# Reading a minibinder's interface with a Panagrolaimus J domain-containing protein

The binder covers a mostly helical surface on a J domain-containing protein from Panagrolaimus. A short loop there leads into a methionine-rich helix that turns acidic farther along, beside a second helical stretch bearing both charged and nonpolar side chains.

Target sequence: MRNFRKSETETKFSANPERNGRNGAIRSYGTAKFACWKCGSDSVKKPEIICSSCKIIQPIHQGLSYFDYFNMKHDFVIDQNELKKKFRQIQTAVHPDKYGLHDEKIQKMADDHSSFANHAYKTLSDTRQRALYMLEISNIGASSPDPELAMQMMELNEEIEENDDAEELKKKLKEIEEHINDIVHKMSSHFEEGKSEEAKKDLDRLRFFDRTKKLILKKLQ

Starting binder, 63 residues: MSETEYWAKFLKFVETDEGLKLFFKEHPGKRPSKEIITKIVDLAMTGKDEELLKYLEEVIKNI

Predicted starting complex, target first:
């Protein structure tokens, strides 16, 4: 069922700059001052997880993408070893065991960071999850409304909604999964070759099949 | 494809989405244009729920 209200899972750890405006989020990240909540030390580049002056843990700043959190470029092609190193560095700095003697505010910051870092790492380290995440945070692949594509979408939705045979739906789900995997691989190749327009078309197709998958899963519940 | 055929498919689509079903139940008798239908379907099928809600509010305001 479609819910027109925000889910509670989005309110605390908003890592989607699209909701705050992509240009606004980039401008905030690159030009806004981020002062340490404890000592007031300024940072004019990226929000610090640990204040470089007083070494106190900082809250998770709103509007940062997972790429921003790991201080990595917003690119689909990533260096997995670099991501893993940055993730481990953050884990060491924010592990709740380091904050057991601090007050509840600081302990909560550490817990929030640990949880956020784990989710962000799982999302960016997996090629498919990274692709779907980039769909959420950008308008890459956004296109003018196309009535023929919308008709195809409505026809596929009807086919899935009218099918009550769980085994046929599971078979269709497997077909959709194969399409998604194929698109992710093609998109990876297109990005690596610098074929931006082909990669944008791949993102559009990925968005459609990802939604189709969600419809099938909902019906199989 | 005819406008009537497109509209009929859209009505079936709306029945599969409780939010859209409620929206059109509360705003009866206004048949959206082909362009509006196309954008609603695109936003719904690509999971852009916040944009869809904003767009539906715009559609109401322009009725």
């Amino acid at each position: 069922m479609r819910n027109f209200r925000k889910s509670e899972t989005e309110t605390k750890f908003s890592a989607n700059p699209e909701r705050n405006g992509r240009n606004g989020a980039i401008r905030s990240y690159g030009t806004a001052k981020f002062a340490c909540w404890k000592c007031g030390s300024d940072s004019v580049k990226k929000p610090e997880i640990i204040c470089s002056s007083c070494k106190i843990i900082q809250p998770i700043h709103q509007g940062l993408s997972y790429f921003d959190y790991f201080n990595m470029k917003h690119d689909f092609v990533i260096d997995q070893n670099e991501l893993k190193k940055k993730f481990r560095q953050i884990q060491t700095a924010v592990h709740p065991d380091k904050y057991g003697l601090h007050d509840e505010k600081i302990q909560k910051m550490a817990d929030d960071h640990s949880s956020f870092a784990n989710h962000a790492y799982k999302t960016l380290s997996d090629t498919r999850q990274r692709a779907l995440y980039m769909l959420e945070i950008s308008n890459i692949g956004a296109s003018s409304p196309d009535p023929e594509l919308a008709m195809q979408m409505m026809e596929l939705n009807e086919e899935i909604e009218e099918n009550d045979d769980a085994e046929e739906l599971k078979k269709k789900l497997k077909e959709i999964e194969e399409h998604i995997n194929d698109i992710v691989h093609k998109m990876s190749s297109h990005f690596e070759e610098g074929k931006s327009e082909e990669a944008k078309k791949d993102l559009d197709r990925l968005r459609f099949f990802d939604r189709t998958k969600k419809l099938i899963l909902k019906k199989l519940q | 494809m005819s406008e009537t055929e497109y509209w009929a498919k859209f009505l079936k689509f709306v029945e599969t989405d409780e939010g859209l079903k409620l929206f059109f139940k509360e705003h009866p008798g206004k048949r959206p244009s082909k362009e509006i239908i196309t954008k609603i379907v695109d936003l719904a099928m690509t999971g852009k729920d916040e944009e869809l809600l904003k767009y539906l509010e715009e559609v109401i305001k322009n009725i």

All structures and outcomes here come from computational prediction, and real binding could differ. Each trial makes two substitutions in the parent sequence, the best design up to that point. Residues numbered above 63 are the target's; lower numbers are the binder's unless stated otherwise.

## The first and third helices

Trial 1 puts tyrosine in place of Met1, which touches Met151, and aspartate in place of Met45, which lies against Met153, Arg211 and Leu215. The modelled interface deteriorates sharply, and the binder finds no reliable placement. Burying a charge among nonpolar groups at position 45 is one plausible cause.

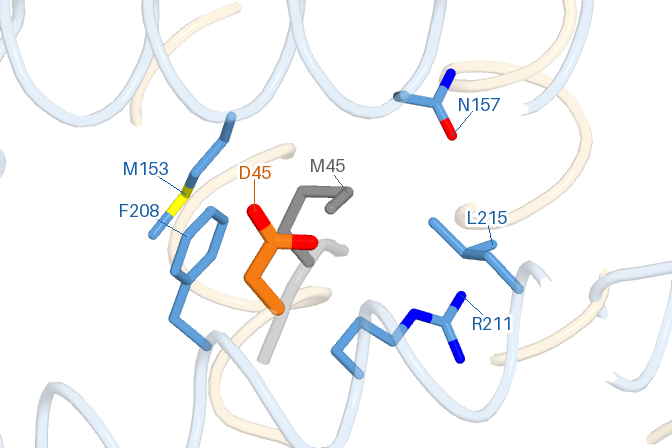
Aspartate in place of Met45, overlaid on the earlier pose near Met153, Arg211 and Leu215, with the old side chain gray, the new orange and target residues blue. These views use one predicted model apiece and draw its polar contacts as dashes; only those that persist from model to model count as bonds in the text.

In trial 2, histidine replaces Lys12, a salt-bridge partner of Glu158, and lysine replaces Thr46, which touches Arg207. The variant comes out far behind in the prediction, with its position uncertain. It probably gives up an attraction while introducing repulsion from Arg207.

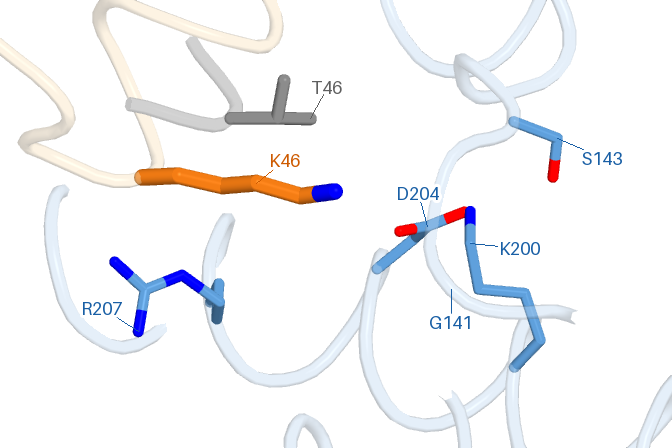
Lysine in place of Thr46, with Lys200, Asp204 and Arg207.

Trial 3 repeats lysine at 46, with arginine in place of Tyr6, whose ring rests on Pro147, Met151 and Met154. This is predicted to diminish binding greatly, and no dependable pose emerges. Lysine 46 is a shared suspect, though arginine also seems ill suited to that greasy patch.

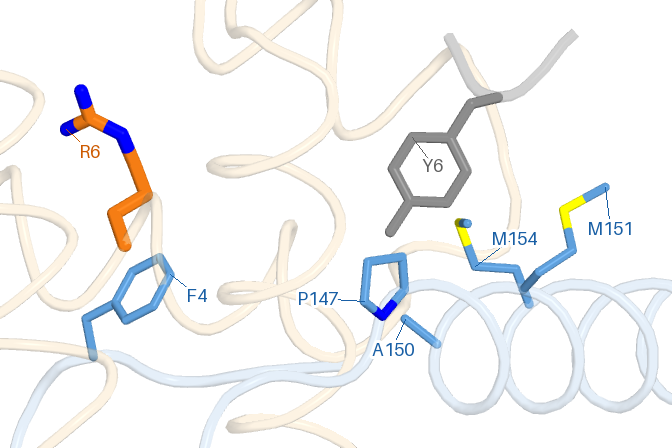
Arginine in place of Tyr6, overlaid on the earlier pose near Pro147, Met151 and Met154.

Trial 4 brings tryptophan in place of Met1, beside Met151, and asparagine in place of Asp17, which pairs with the target's Arg2. The modelled interface improves, and both substitutions enter the parent sequence. Trp1 spreads over Pro147, Glu148 and Met151 and hydrogen-bonds to Glu148, while Asn17 has no lasting partner. The broader ring may account for the gain.

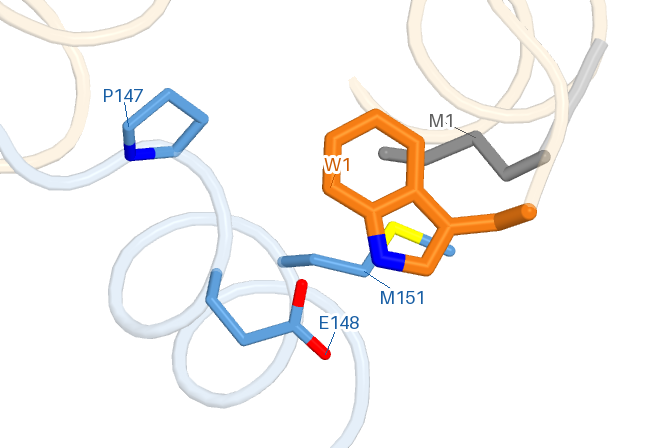
Tryptophan in place of Met1, with Pro147, Glu148 and Met151.

## The third helix and the target's loop

Trial 5 tests asparagine in place of Thr38, which touches Pro145, Asp146 and Pro147, and serine in place of Thr46, now against Asp204 and Arg207. The modelled interaction gets much weaker, leaving no trustworthy pose. Both positions lose a methyl group, which may cost packing.

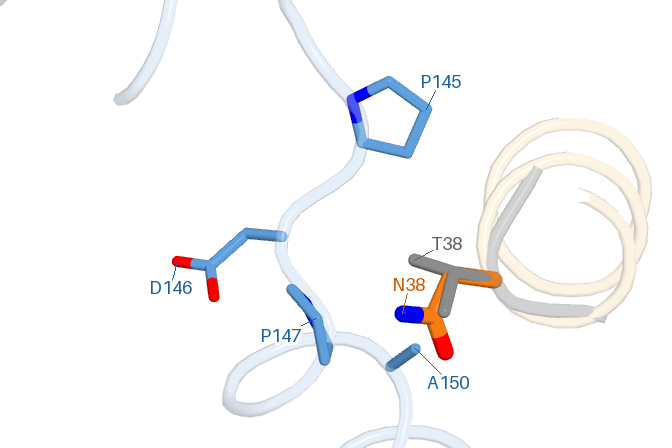
Asparagine in place of Thr38, overlaid on the earlier pose near Pro145, Asp146 and Pro147.

For trial 6, asparagine replaces Lys12, still paired with Glu158, and tyrosine replaces Met45, which contacts Met153 and Phe208. The design falls far behind in the prediction and cannot be placed confidently. The lost charge, a rigid ring crowding position 45, or both could be responsible.

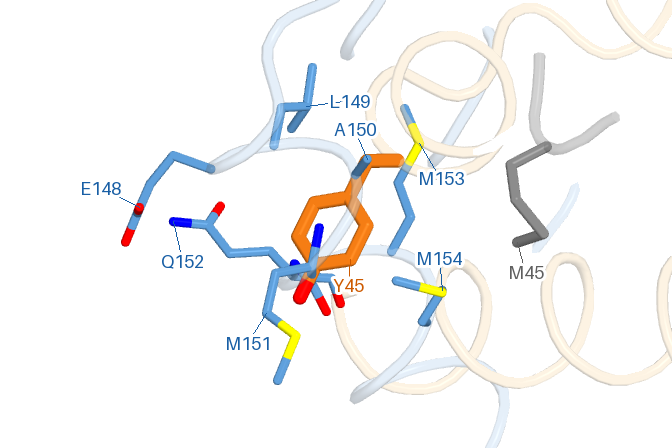
Tyrosine in place of Met45, overlaid on the earlier pose near Leu149, Ala150 and Met153.

Trial 7 puts tryptophan in place of Asp42, which sits near the like-charged Asp204, and glycine in place of Met45, against Met153 and Phe208. The pair is predicted to boost binding and is carried forward. The binder shifts, with Trp42 covering Ala142, Ser144, Pro145, Asp146 and Asp204, and Gly45 only grazing the target. Trp1 trades Pro147 and its hydrogen bond for Met154 and Glu155. Plausibly repulsion gives way to packing while glycine leaves room for the shift.

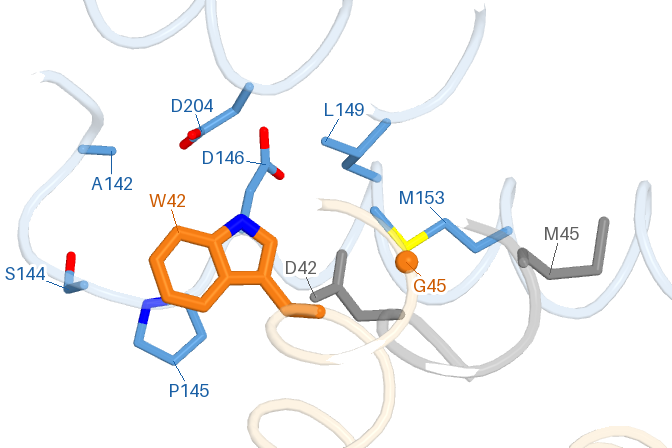
Tryptophan in place of Asp42 and glycine in place of Met45, with Pro145, Asp146, Met153 and Asp204.

In trial 8, aspartate replaces Thr38, on Pro147, and tyrosine replaces Trp42, on the loop and Asp204. The modelled interface deteriorates, so the parent sequence stands. Tyr42 keeps much of the loop contact and hydrogen-bonds to Asp204, while Asp38 meets Pro147 and Ala150. A negative charge may sit poorly against those nonpolar residues.

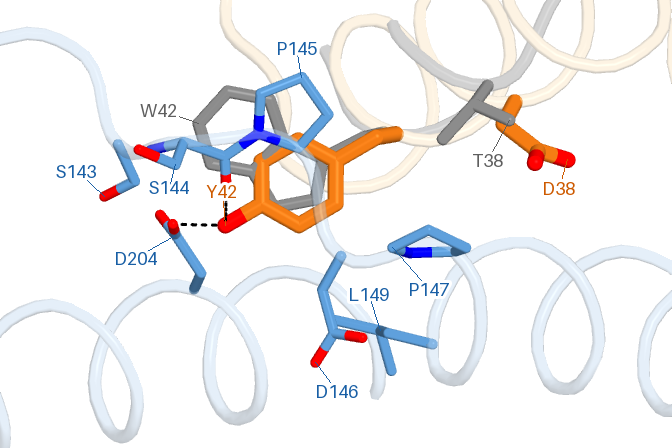
Tyrosine in place of Trp42 and aspartate in place of Thr38, with Pro145, Pro147 and Asp204.

Trial 9 has isoleucine in place of Ala44, which brushes Arg211, and valine in place of Lys48, now salt-bridged to Asp204. The modelled interaction gets weaker. The pose moves, Ile44 adds little contact and Val48 has no steady partner, so the lost salt bridge is a likely contributor.

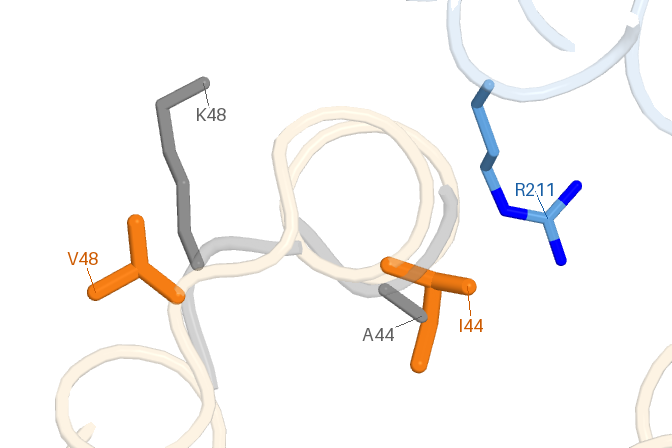
Valine in place of Lys48 and isoleucine in place of Ala44, with Arg211 and the old binder overlaid on the new pose.

## The methionine patch and its margins

Trial 10 introduces tyrosine in place of Phe10 and phenylalanine in place of Leu20, residues that only skim Met154 and the target's Phe4, respectively. The variant comes out far behind in the prediction. Tyr10 still skims Met154, Phe20 has no stable contact, and Lys12 loses its bridge to Glu158. These contacts hardly explain so large a drop; the binder's own packing may be disturbed.

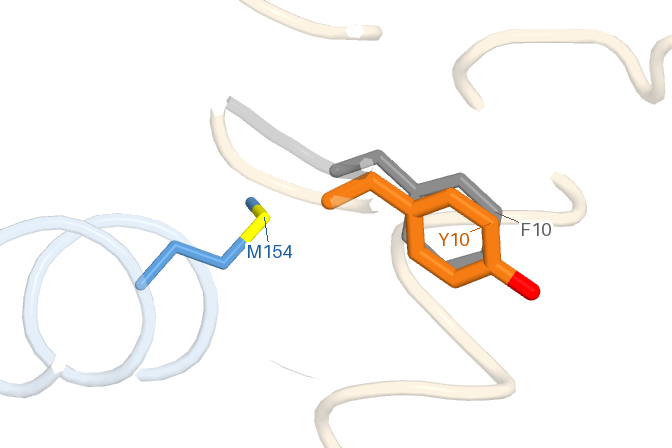
Tyrosine in place of Phe10, with Met154.

In trial 11, isoleucine replaces Lys9, which touches Met154 and pairs with Glu158, and arginine replaces Lys48, the partner of Asp204. Predicted binding is essentially unchanged, and neither is kept. Ile9 lies against Met154, Glu155 and Glu158, while Arg48 retains the salt bridge and hydrogen-bonds to the backbone of Ala142. These contacts may offset the lost ion pair at position 9.

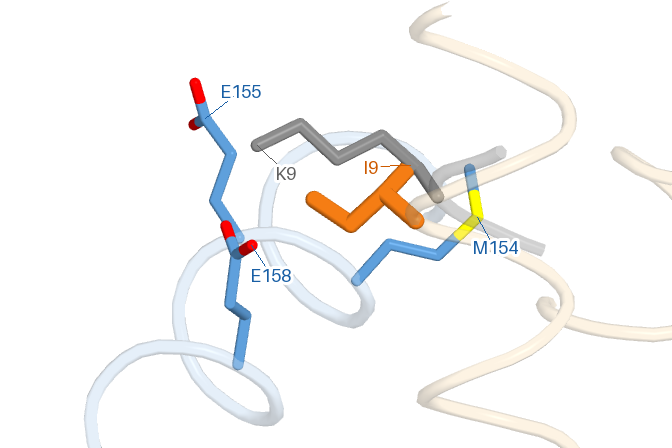
Isoleucine in place of Lys9, with Met154, Glu155 and Glu158.

Trial 12 restores methionine in place of Trp1, which covers Met151, Met154 and Glu155, and retries tyrosine in place of Trp42 on the loop. The modelled interface holds level, and the parent sequence stays. Met1 touches just Met151, while Tyr42 lines the loop and again hydrogen-bonds to Asp204. Neither tryptophan appears indispensable, which casts suspicion on Asp38 in trial 8.

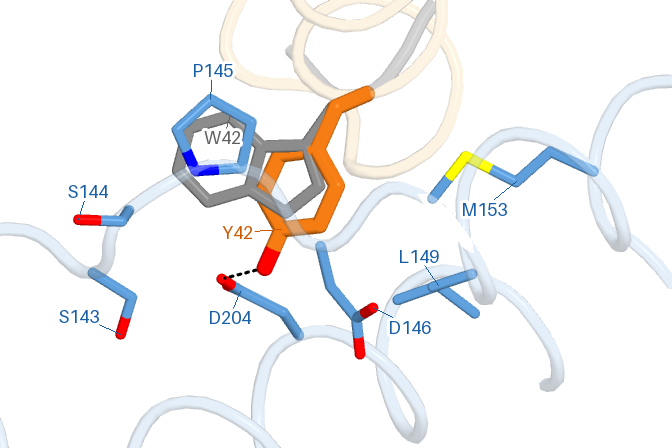
Tyrosine in place of Trp42, with Pro145, Asp146, Leu149 and Asp204.

Trial 13 places asparagine instead of Thr38, on Pro147, and isoleucine instead of Lys39, on Pro145. The design comes out ahead in the prediction and becomes the parent sequence. Asn38 reaches Ala150 as well as Pro147, Ile39 stays on Pro145, and Ile37 picks up Met154 as Phe13 leaves it. Isoleucine may suit the proline ring better than lysine does. Asn38 also featured in trial 5, so that loss may reflect Ser46 or the earlier pose.

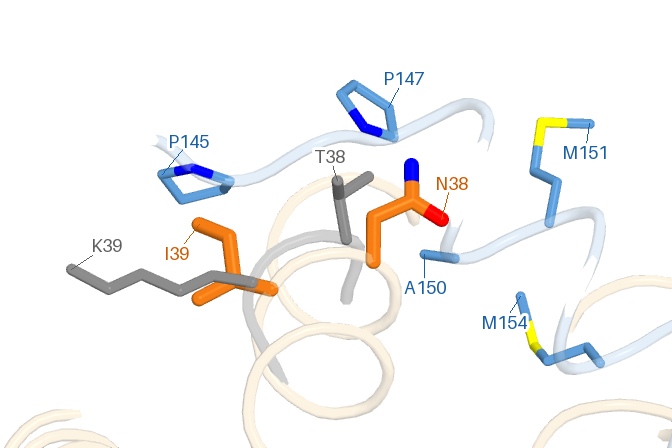
Asparagine in place of Thr38 and isoleucine in place of Lys39, with Pro145, Pro147 and Ala150.

Trial 14 uses tyrosine in place of Phe13, which contacts Met153, Asn157 and Arg211, and leucine in place of Val41, nestled among Ala150, Met153 and Met154. The modelled interaction gets far weaker. Tyr13 loses Arg211, Leu41 loses Met153, and neighboring contacts loosen. Larger side chains apparently fit this snug center badly.

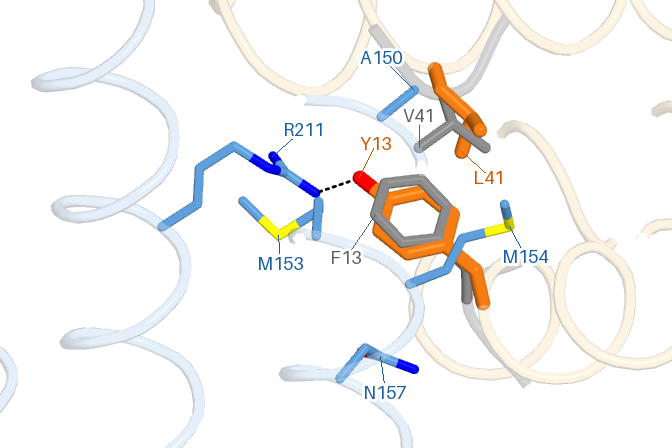
Tyrosine in place of Phe13 and leucine in place of Val41, with Met153, Met154 and Arg211.

In trial 15, serine replaces Asn17, which barely reaches Arg211, and tyrosine replaces Asn38, on Pro147 and Ala150. The prediction hardly moves, and neither is adopted. Ser17 remains peripheral and Tyr38 touches only Pro147, so the extra bulk seems to add nothing.

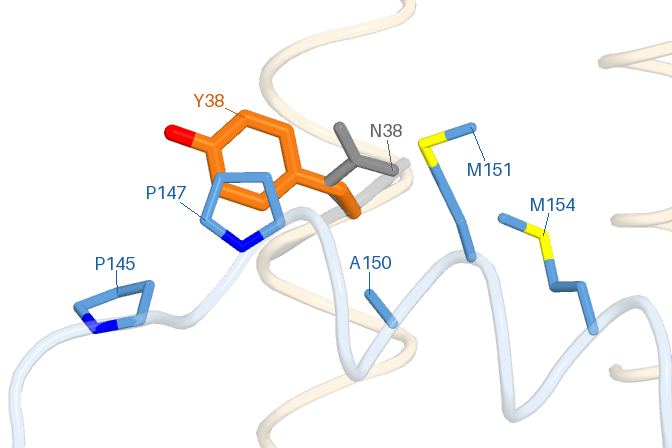
Tyrosine in place of Asn38, with Pro147 and Ala150.

## Around Phe208 and Asp204

Trial 16 puts glutamine in place of Lys9, on Met154 and Glu158, and leucine in place of Gly45, which lightly touches Met153, Arg207, Phe208 and Arg211. This is predicted to diminish binding severely. Gln9 hydrogen-bonds to Glu158 and Leu45 presses against Met153, Asn157 and Phe208, but Lys12 loses its backbone hydrogen bond with Asn157. Since trial 11 tolerates losing Lys9, bulk at 45 is the likelier cause.

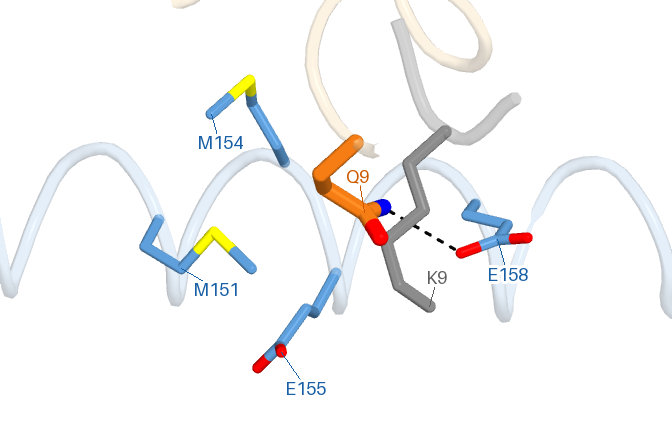
Glutamine in place of Lys9, with Met154, Glu155 and Glu158.

For trial 17, methionine replaces Ile39, on Pro145, and glutamine replaces Lys48, which pairs with Asp204 but lies near the like-charged Arg207. The modelled interface deteriorates. Met39 keeps the proline contact, whereas Gln48 merely brushes Ser143 and Asp204. As in trial 9, the missing positive charge probably matters.

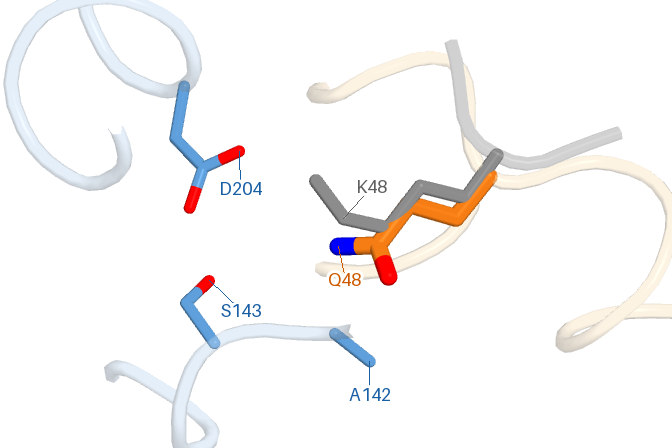
Glutamine in place of Lys48, with Ala142, Ser143 and Asp204.

Trial 18 has asparagine in place of Trp42, which spans Ser143 to Asp146 and Leu149, and isoleucine in place of the lightly contacting Gly45. The variant comes out far behind in the prediction. Asn42 hydrogen-bonds to the backbone of Asp146 but covers less of the loop, and Ile45 meets Met153 and Phe208. Lost aromatic packing and crowding may both contribute.

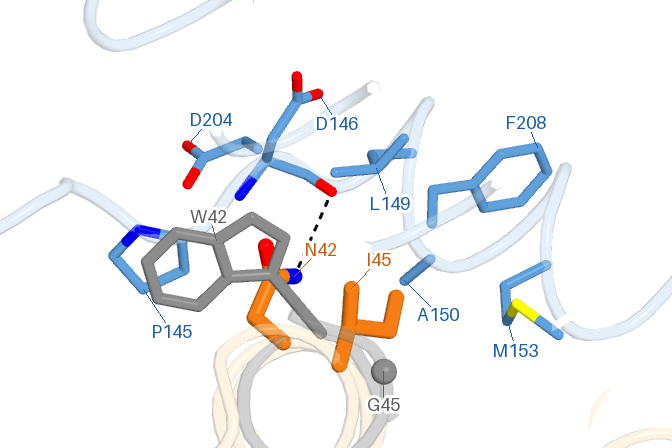
Asparagine in place of Trp42 and isoleucine in place of Gly45, with Pro145, Asp146, Met153 and Phe208.

## The whole interface

The best design is that of trial 13, carrying Trp1, Asn17, Asn38, Ile39, Trp42 and Gly45. It comes out far ahead of the starting binder in the prediction, with a confidently modelled interface.

Final binder: WSETEYWAKFLKFVETNEGLKLFFKEHPGKRPSKEIINIIVWLAGTGKDEELLKYLEEVIKNI

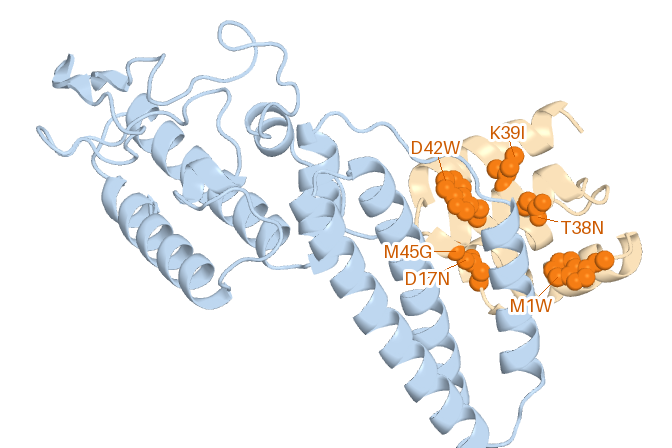
The final complex, with the target pale blue, the binder pale orange and side chains that differ from the start as orange spheres.

Because substitutions come in pairs, lessons about single positions remain inferences. The predictions favor a closely fitted nonpolar center, with Tyr6, Phe13 and Val41 against Met151, Met153 and Met154. Along the target's loop they favor tryptophan or tyrosine at 42, isoleucine at 39 and an uncharged residue at 38. At the edges they favor Lys12 facing Glu158 and Glu162, threonine at 46, and lysine or arginine at 48 facing Asp204. Positions 1, 9 and 17 look more forgiving.

They argue against enlarging residues 10, 13, 20 or 41, and against placing charge at 6, 38, 45 or 46. Once an aromatic ring occupies position 42, they favor keeping glycine at 45.